# Refining a nanobody against a Vibrio response regulator receiver

The target is a response regulator receiver from Vibrio ishigakensis: MSKQGHTILVVDDAPANIRLITSYLKNQYRVLAATSGESALQIIKKQNTDLVLLDINMPGMNGFETCERIKSTPESQSLPVILISSSVDEDSVKKSSTVGASYCLQKPLVGEDLLTNIENLLSNK

The binder starts as this nanobody: QVQLQESGGGLVQAGGSLRLSCAAAGRTSGIRYMGWFRQAPGKEREFVGTMSLKSGETYYADSVKGRFIISRDNAKNTVYLQMNSLKPEDTAVYYCAALAKLGNTNFFEWYWGQGTQVTVSS

A model of the two together, with the target as the first chain:
Amino acid sequence: MSKQGHTILVVDDAPANIRLITSYLKNQYRVLAATSGESALQIIKKQNTDLVLLDINMPGMNGFETCERIKSTPESQSLPVILISSSVDEDSVKKSSTVGASYCLQKPLVGEDLLTNIENLLSNK
Amino acid sequence: QVQLQESGGGLVQAGGSLRLSCAAAGRTSGIRYMGWFRQAPGKEREFVGTMSLKSGETYYADSVKGRFIISRDNAKNTVYLQMNSLKPEDTAVYYCAALAKLGNTNFFEWYWGQGTQVTVSS
Repeated sequence: MSKQGHTILVVDDAPANIRLITSYLKNQYRVLAATSGESALQIIKKQNTDLVLLDINMPGMNGFETCERIKSTPESQSLPVILISSSVDEDSVKKSSTVGASYCLQKPLVGEDLLTNIENLLSNK
Repeated sequence: QVQLQESGGGLVQAGGSLRLSCAAAGRTSGIRYMGWFRQAPGKEREFVGTMSLKSGETYYADSVKGRFIISRDNAKNTVYLQMNSLKPEDTAVYYCAALAKLGNTNFFEWYWGQGTQVTVSS
């Protein structure tokens, strides 16, 4: 586990959700945050990021559109994206696979599970 | 953890039919959905249809609805795609996909087959 080797970008329009997720991750990773899909794309363009946690429900550019932009851009297409959803149903299954997300994380978030799965993803990247 | 193998692709004339199979192996008890996606040359991968393995309910893209039928054989952990009234625009590599729960967590991961070519000649 490297204190400076991996950077996680957390994308959620609600600052409280960003604070919660950051509290799970900050002791083990560098954490960057964005409150919109548009901001997230700017950060990915300008900074090295290793994995994105991306909430689906955001105003404007939602998480599916944001993931699609990340995966359609050659510089970021290999960047792992975990979509965060309140449900895993037929609509979310169709959309998440269509936009190239590798994982879906169903709420509620469990900090230990989040850390374990991020570590596994980064180790296999 | 889950391995998927497609079969049944080939060359068929417009208006014809073809049946694809997808066999799942490995840790199949965690699979919640199995389905089909396709990718035509120069285009992005698109959704074709999916089946909930719990309920058996099926969902289809509008472009194939009424022509394609997903079914399964629970004894063999196999899902099928019956493709009828095929059109040249159905030409693509067809991928089987499965969405499986990772252990006892709220994480779900997509698993993909290697694809099988379907070519519909005019």

The target's site spans helices, strands and loops, including a helical face around E90, V93 and S97, a strand from Y103 to Q106, and a hydrophobic patch around I82 and L105. The nanobody's third binding loop, CDR3, pairs with that strand. Numbering is sequential along each chain and follows no antibody scheme.

All structures and binding effects here are predictions from modelled interfaces, not measurements. Each round changes the incumbent, the best design so far.

## Round 1: M34→V/Y59→R

Binder M34 in CDR1 has no steady contact, while Y59 in CDR2 rests on target E90. Can M34→V/Y59→R out-bind the starting design? No, it is predicted to tie.

R59 adds a salt bridge to target D91, yet the pair brings no net gain and is dropped.

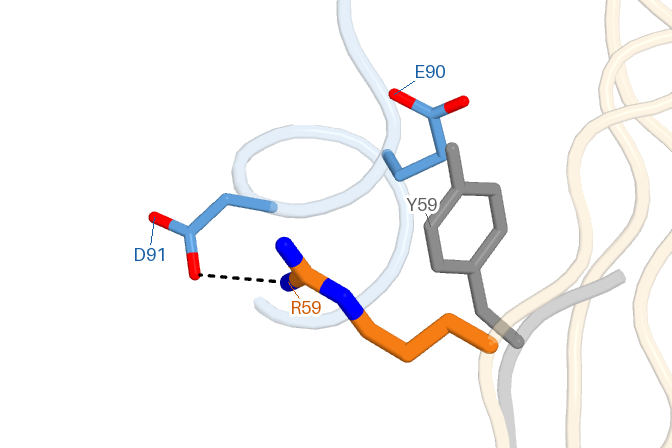
Y59→R beside target E90 and D91, with the old side chain gray, the new one orange and target residues blue. Only one of the repeated predictions is pictured each time, with dashes for its possible hydrogen bonds; the text counts only contacts that most of the models share.

## Round 2: F107→I/F108→N/W110→F

In CDR3, F107 covers the hydrophobic patch, F108 meets target V88, and W110 contacts target V93, S96 and S97. Does F107→I/F108→N/W110→F hold on more tightly? Seemingly not; its predicted grip loosens.

No reliable pose emerges. Shrinking three aromatic side chains may sacrifice too much buried surface.

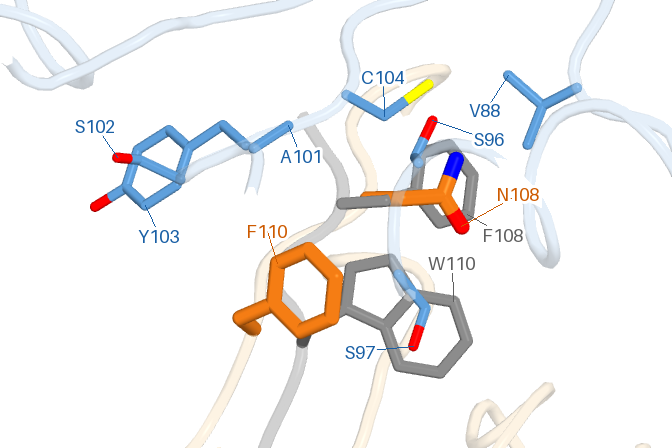
W110→F/F108→N near target V88, S96 and S97.

## Round 3: L99→M/L102→K/N106→F

CDR3's L99 touches target V93, L102 touches target Y103, and N106 hydrogen-bonds to the target backbone at Q106 and P108. Weaker or stronger: the binder with L99→M/L102→K/N106→F? Weaker, by prediction.

Its placement is uncertain, but phenylalanine's inability to make asparagine's side-chain hydrogen bonds may contribute.

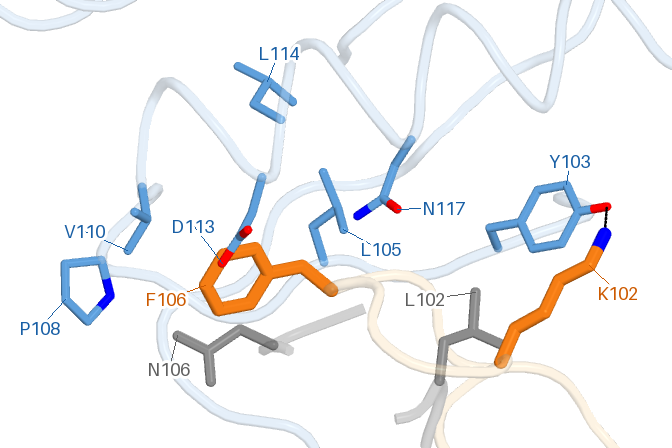
N106→F/L102→K near target Y103 and P108.

## Round 4: E57→M/F108→L

CDR2's E57 lacks a steady partner, while F108 touches target V88 and pairs backbones with target C104. What's the predicted verdict on E57→M/F108→L? Unfavorable: weaker binding.

With no trustworthy pose, a poorer fit of leucine against V88 is only a guess.

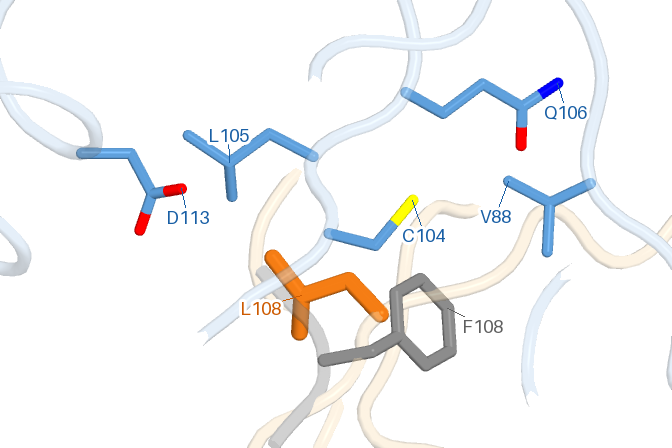
F108→L near target V88 and C104.

## Round 5: Y59→R/L99→M/W110→L

Binder Y59 and L99 touch target E90 and V93 respectively, while W110 lies against the helix and hydrogen-bonds to target S96. Can Y59→R/L99→M/W110→L out-bind the incumbent? Yes, by a large predicted margin, and it takes over.

R59 forms a salt bridge with target D91, and M99 reaches target S92 as well as V93. L110 loses the S96 bond but nestles against target S96, S97 and S102, keeping the backbone bond to S102. Binder Y33 gains a hydrogen bond to target V88's backbone.

Compact leucine and flexible methionine may let the helix settle closer, though no single change can be credited.

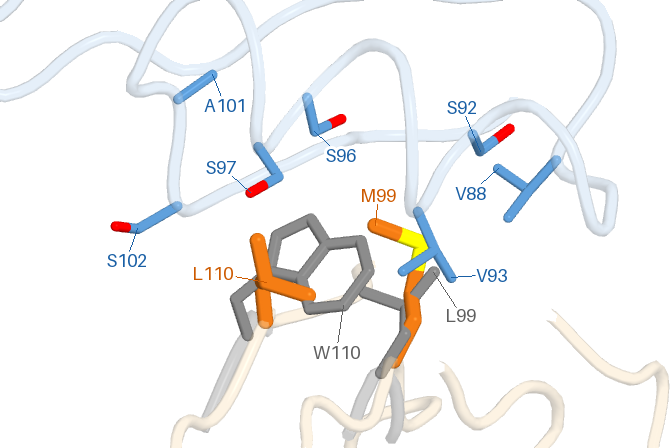
W110→L/L99→M near target S92, V93, S96 and S102.

## Round 6: Y33→R/N106→K

CDR1's Y33 lies across target V88, D89, E90 and V93, while N106 bonds to the target backbone. Does Y33→R/N106→K hold on more tightly? Seemingly not; its computed grip loosens sharply.

The complex cannot be modelled with confidence. Long cations probably substitute poorly for a flat ring and a short amide, despite the acids nearby.

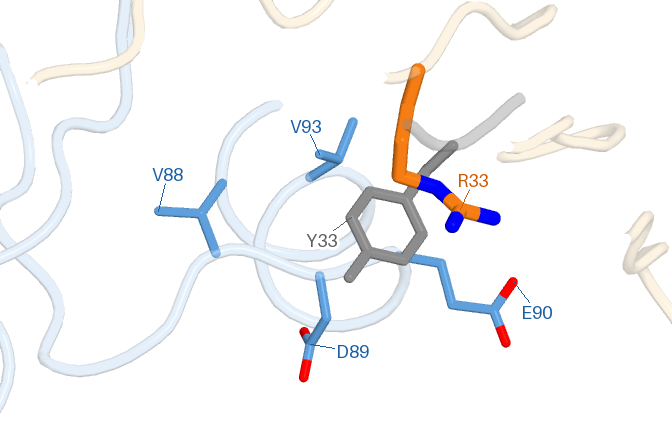
Y33→R near target V88, D89, E90 and V93.

## Round 7: Y33→F/R59→Y/L110→F

Binder Y33 bonds to target V88, R59 pairs with target D91, and L110 sits among the target's serines. Is Y33→F/R59→Y/L110→F weaker or stronger? Weaker, the prediction says.

F33 loses its hydrogen bond, Y59 trades the salt bridge for a hydrogen bond, and F110 reaches target Y103 and C104. Binder F37 and T50 leave target V93, suggesting a less snugly seated helix.

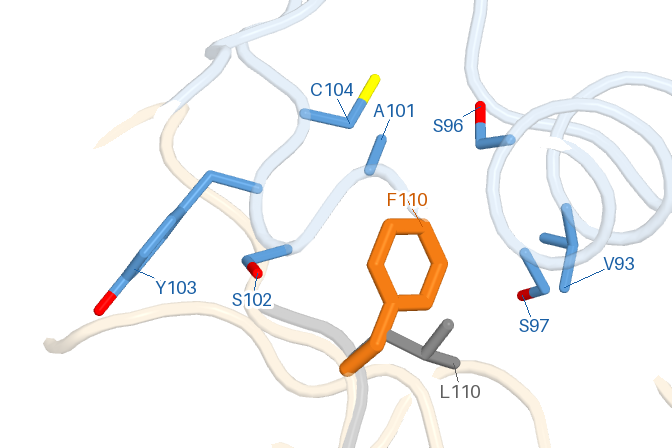
L110→F near target S96, Y103 and C104.

## Round 8: Y33→F/E109→R

Binder Y33 offers its hydroxyl to target V88, and CDR3's E109 leans on target Y103. What's the verdict on Y33→F/E109→R? Favorable: stronger predicted binding, so both changes carry forward.

F33 keeps the ring's packing without the hydroxyl, and R109 both touches and hydrogen-bonds to target Y103. Glutamate can make that bond too, so arginine's length or charge may matter more.

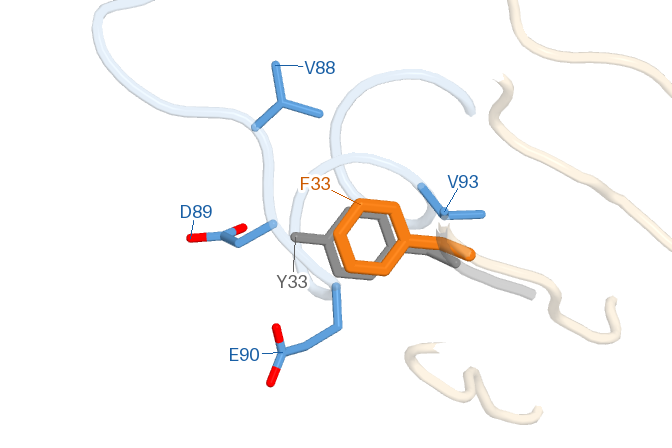
Y33→F near target V88, D89, E90 and V93.

## Round 9: M99→I/N104→R/T105→N

Binder M99 contacts target S92 and V93. Further along CDR3, N104 grazes target D113 and T105 rests on it. Can M99→I/N104→R/T105→N out-bind the incumbent? No, it is predicted to fall far short.

There is no dependable structure to explain why, though branched isoleucine might fit the helix poorly.

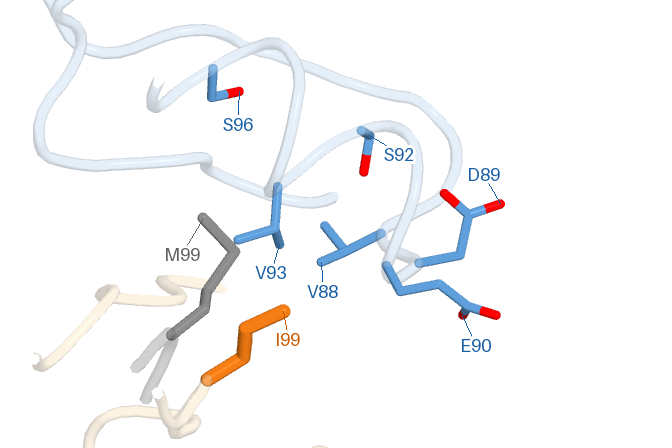
M99→I near target S92 and V93.

## Round 10: G30→N/R109→E/L110→F

CDR1's G30 makes no lasting contact, R109 engages target Y103, and L110 pairs backbones with target S102. Does G30→N/R109→E/L110→F hold on more tightly? Seemingly not; its modelled grip loosens greatly.

N30 stays uninvolved and E109 retains the Y103 contacts, but F110 loses the backbone bond. The ring's bulk, the charge reversal or both may be responsible.

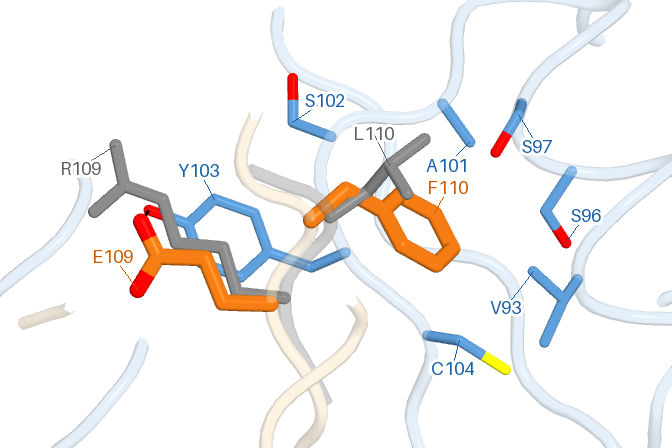
L110→F/R109→E near target S102 and Y103.

## Round 11: N106→Y/F108→Y

Binder N106 bonds to target Q106 and P108, and F108 touches target V88. Weaker or stronger: the binder with N106→Y/F108→Y? Weaker, as computed.

Y108 adds a hydrogen bond to target Q106, while Y106 keeps the backbone pairing but forfeits asparagine's side-chain bonds. That loss plausibly outweighs the gain.

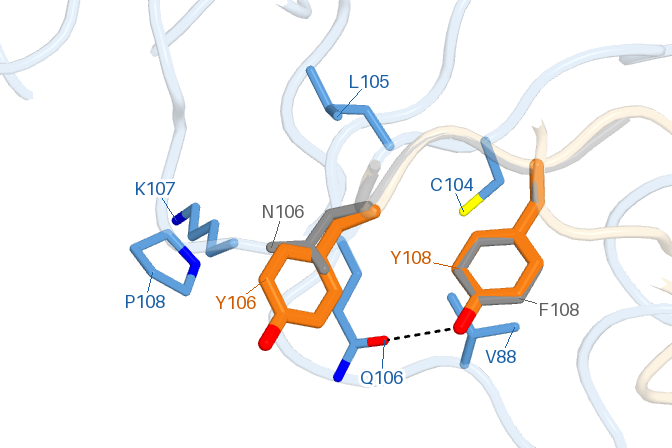
F108→Y/N106→Y near target V88, Q106 and P108.

## Round 12: T50→S/N104→F/F107→V

CDR2's T50 touches target V93, N104 brushes target D113, and F107 covers target I82, L105 and N117. What's the verdict on T50→S/N104→F/F107→V? Unfavorable: much weaker predicted binding.

S50 bonds to target E90's backbone but leaves V93, F104 remains peripheral, and V107 cannot reach target I82. Lost hydrophobic packing is the likely cost.

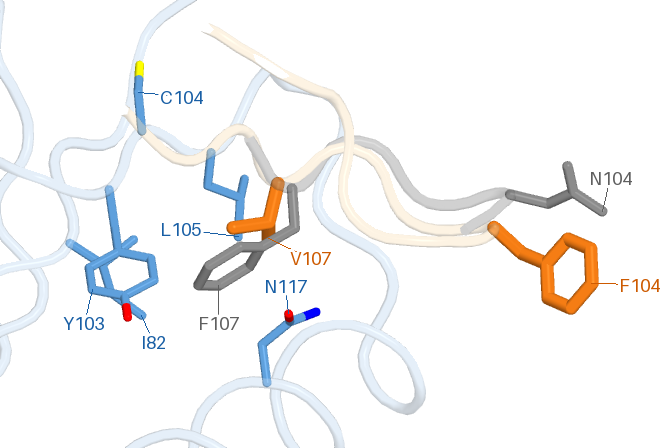
F107→V/N104→F near target I82, L105 and N117.

## Round 13: F108→Y/R109→E/L110→F

Binder F108, R109 and L110 run alongside target C104, Y103 and S102. Can F108→Y/R109→E/L110→F out-bind the incumbent? No, its predicted binding falls far short.

Y108 preserves its contacts, but E109 loses the hydrogen bond to Y103 and F110 the backbone bond to S102. Round 10 shares these last two changes, making them the likelier cause.

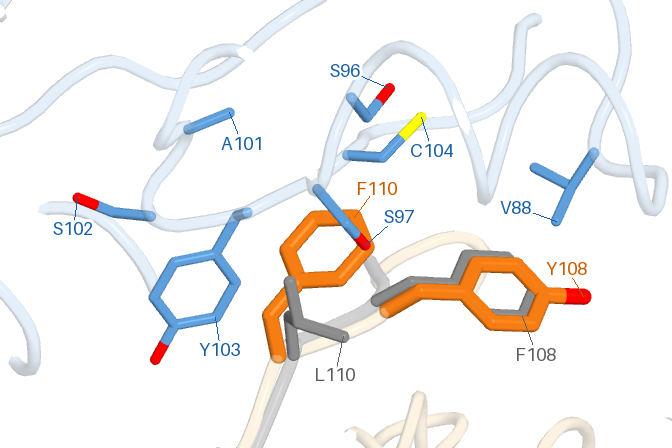
L110→F/F108→Y near target V88, S102 and C104.

## Round 14: E57→S/T105→S/F107→W

Binder E57 sits near the similarly charged target E90, T105 touches target D113, and F107 occupies the hydrophobic patch. Does E57→S/T105→S/F107→W hold on more tightly? Seemingly yes, by prediction, and it becomes the incumbent.

S57 hydrogen-bonds to E90, S105 keeps the D113 contact, and W107 extends to target L114 and I118. Reduced repulsion and fuller coverage of the patch could both contribute.

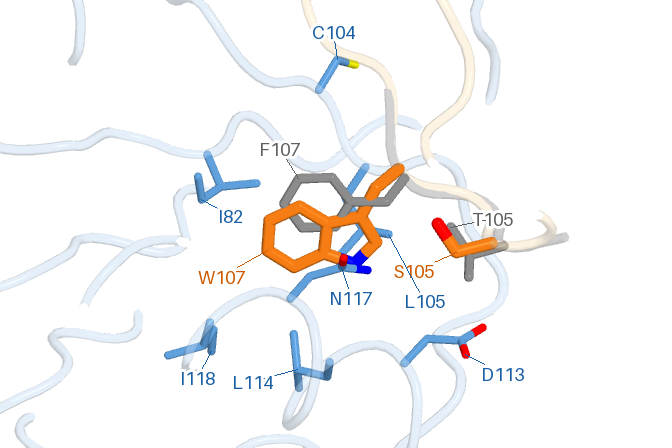
F107→W/T105→S near target I82, D113, L114 and I118.

## Round 15: S105→G/N106→W

Binder S105 rests on target D113, next to N106 and its bonds to the target backbone. Is S105→G/N106→W weaker or stronger? Much weaker, in the prediction.

G105 hardly reaches D113, and W106 loses the side-chain bonds to target Q106 and P108. Glycine may also make the loop floppier.

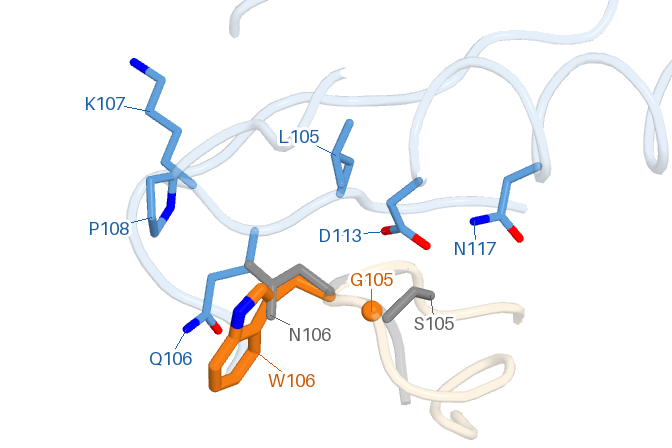
N106→W/S105→G near target Q106, P108 and D113.

## Round 16: S57→Y/R59→S/N106→Y

Binder S57 and R59 engage target E90 and D91, while N106 holds the target backbone. What's the verdict on S57→Y/R59→S/N106→Y? Unfavorable: weaker expected binding.

Y57 only skims E90, and S59 loses contact. Y106 finds target P108, V110 and D113, which apparently cannot offset the lost salt bridge and hydrogen bonds.

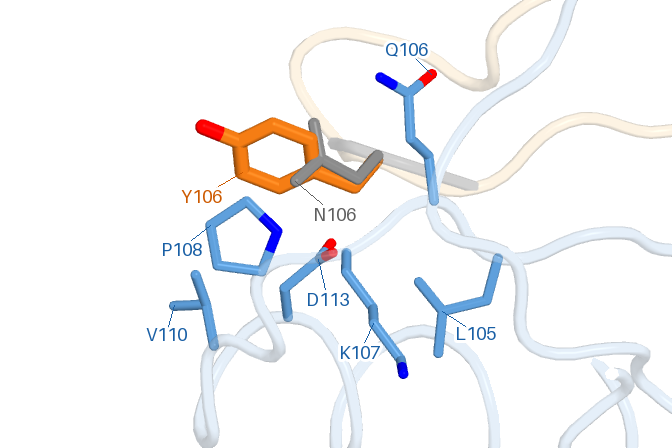
N106→Y near target P108, V110 and D113.

## Round 17: T50→S/S57→E/W107→Y

Binder T50 and S57 both bond to target E90, T50 also touches target V93, and W107 spans the hydrophobic patch. Can T50→S/S57→E/W107→Y out-bind the incumbent? No, it falls far short in the prediction.

S50 loses its bond and packing, E57 again faces E90's negative charge, and Y107 misses target I118. Each probably costs something.

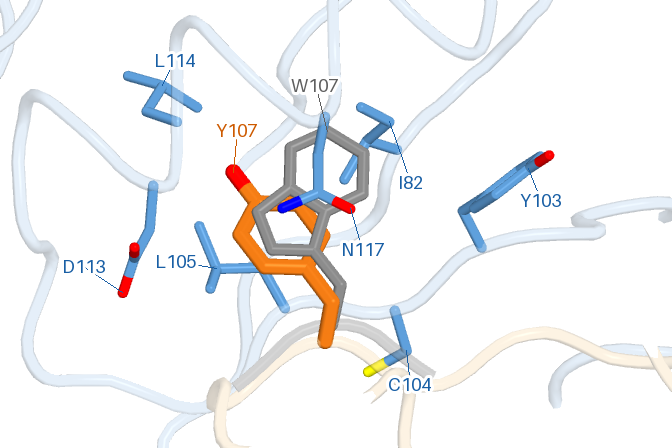
W107→Y near target I82, L105 and L114.

## Round 18: S55→I/L102→I/F108→Y

CDR2's S55 grazes target E90, while binder L102 and F108 touch target Y103 and V88. Does S55→I/L102→I/F108→Y hold on more tightly? Seemingly not; its predicted grip stays similar, and the incumbent remains.

I55 makes no steady contact, while I102 and Y108 preserve theirs. Tyrosine therefore looks tolerable at 108, pointing to its companion changes in rounds 11 and 13.

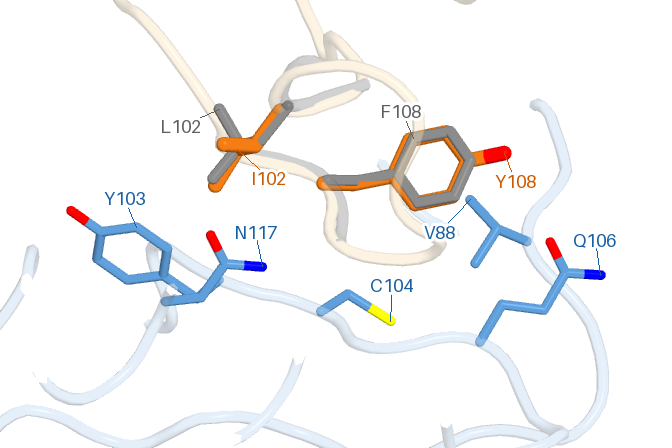
F108→Y/L102→I near target V88 and Y103.

## The resulting design

The best design comes from round 14: QVQLQESGGGLVQAGGSLRLSCAAAGRTSGIRFMGWFRQAPGKEREFVGTMSLKSGSTRYADSVKGRFIISRDNAKNTVYLQMNSLKPEDTAVYYCAAMAKLGNSNWFRLYWGQGTQVTVSS

It carries Y33→F/E57→S/Y59→R/L99→M/T105→S/F107→W/E109→R/W110→L and is predicted to bind far more strongly than the start, with a confidently modelled interface.

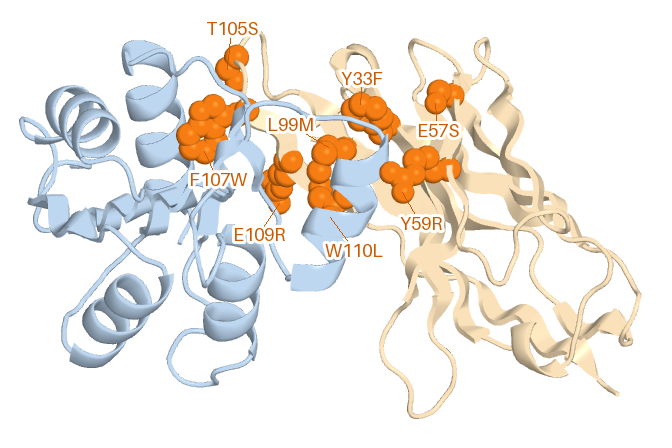
The final complex, with the target pale blue, the binder pale orange and side chains that differ from the start as orange spheres.

## What this target wants

The predictions favor a CDR3 whose backbone pairs with the target strand through binder positions 106, 108 and 110. They prefer asparagine at 106 for its hydrogen bonds, broad tryptophan at 107 for the hydrophobic patch, an aromatic ring at 108, arginine at 109 and compact leucine at 110.

Against the helix, they favor nonpolar packing around target V93 from binder F33, F37, M99 and the methyl group of T50. The target's acidic E90 and D91 suit a small hydrogen-bond donor at binder position 57 and arginine at 59.

They disfavor replacing binder N106, shrinking 107, putting phenylalanine at 110 or placing an acid beside target E90. Because every round combines changes, each of these preferences remains an inference.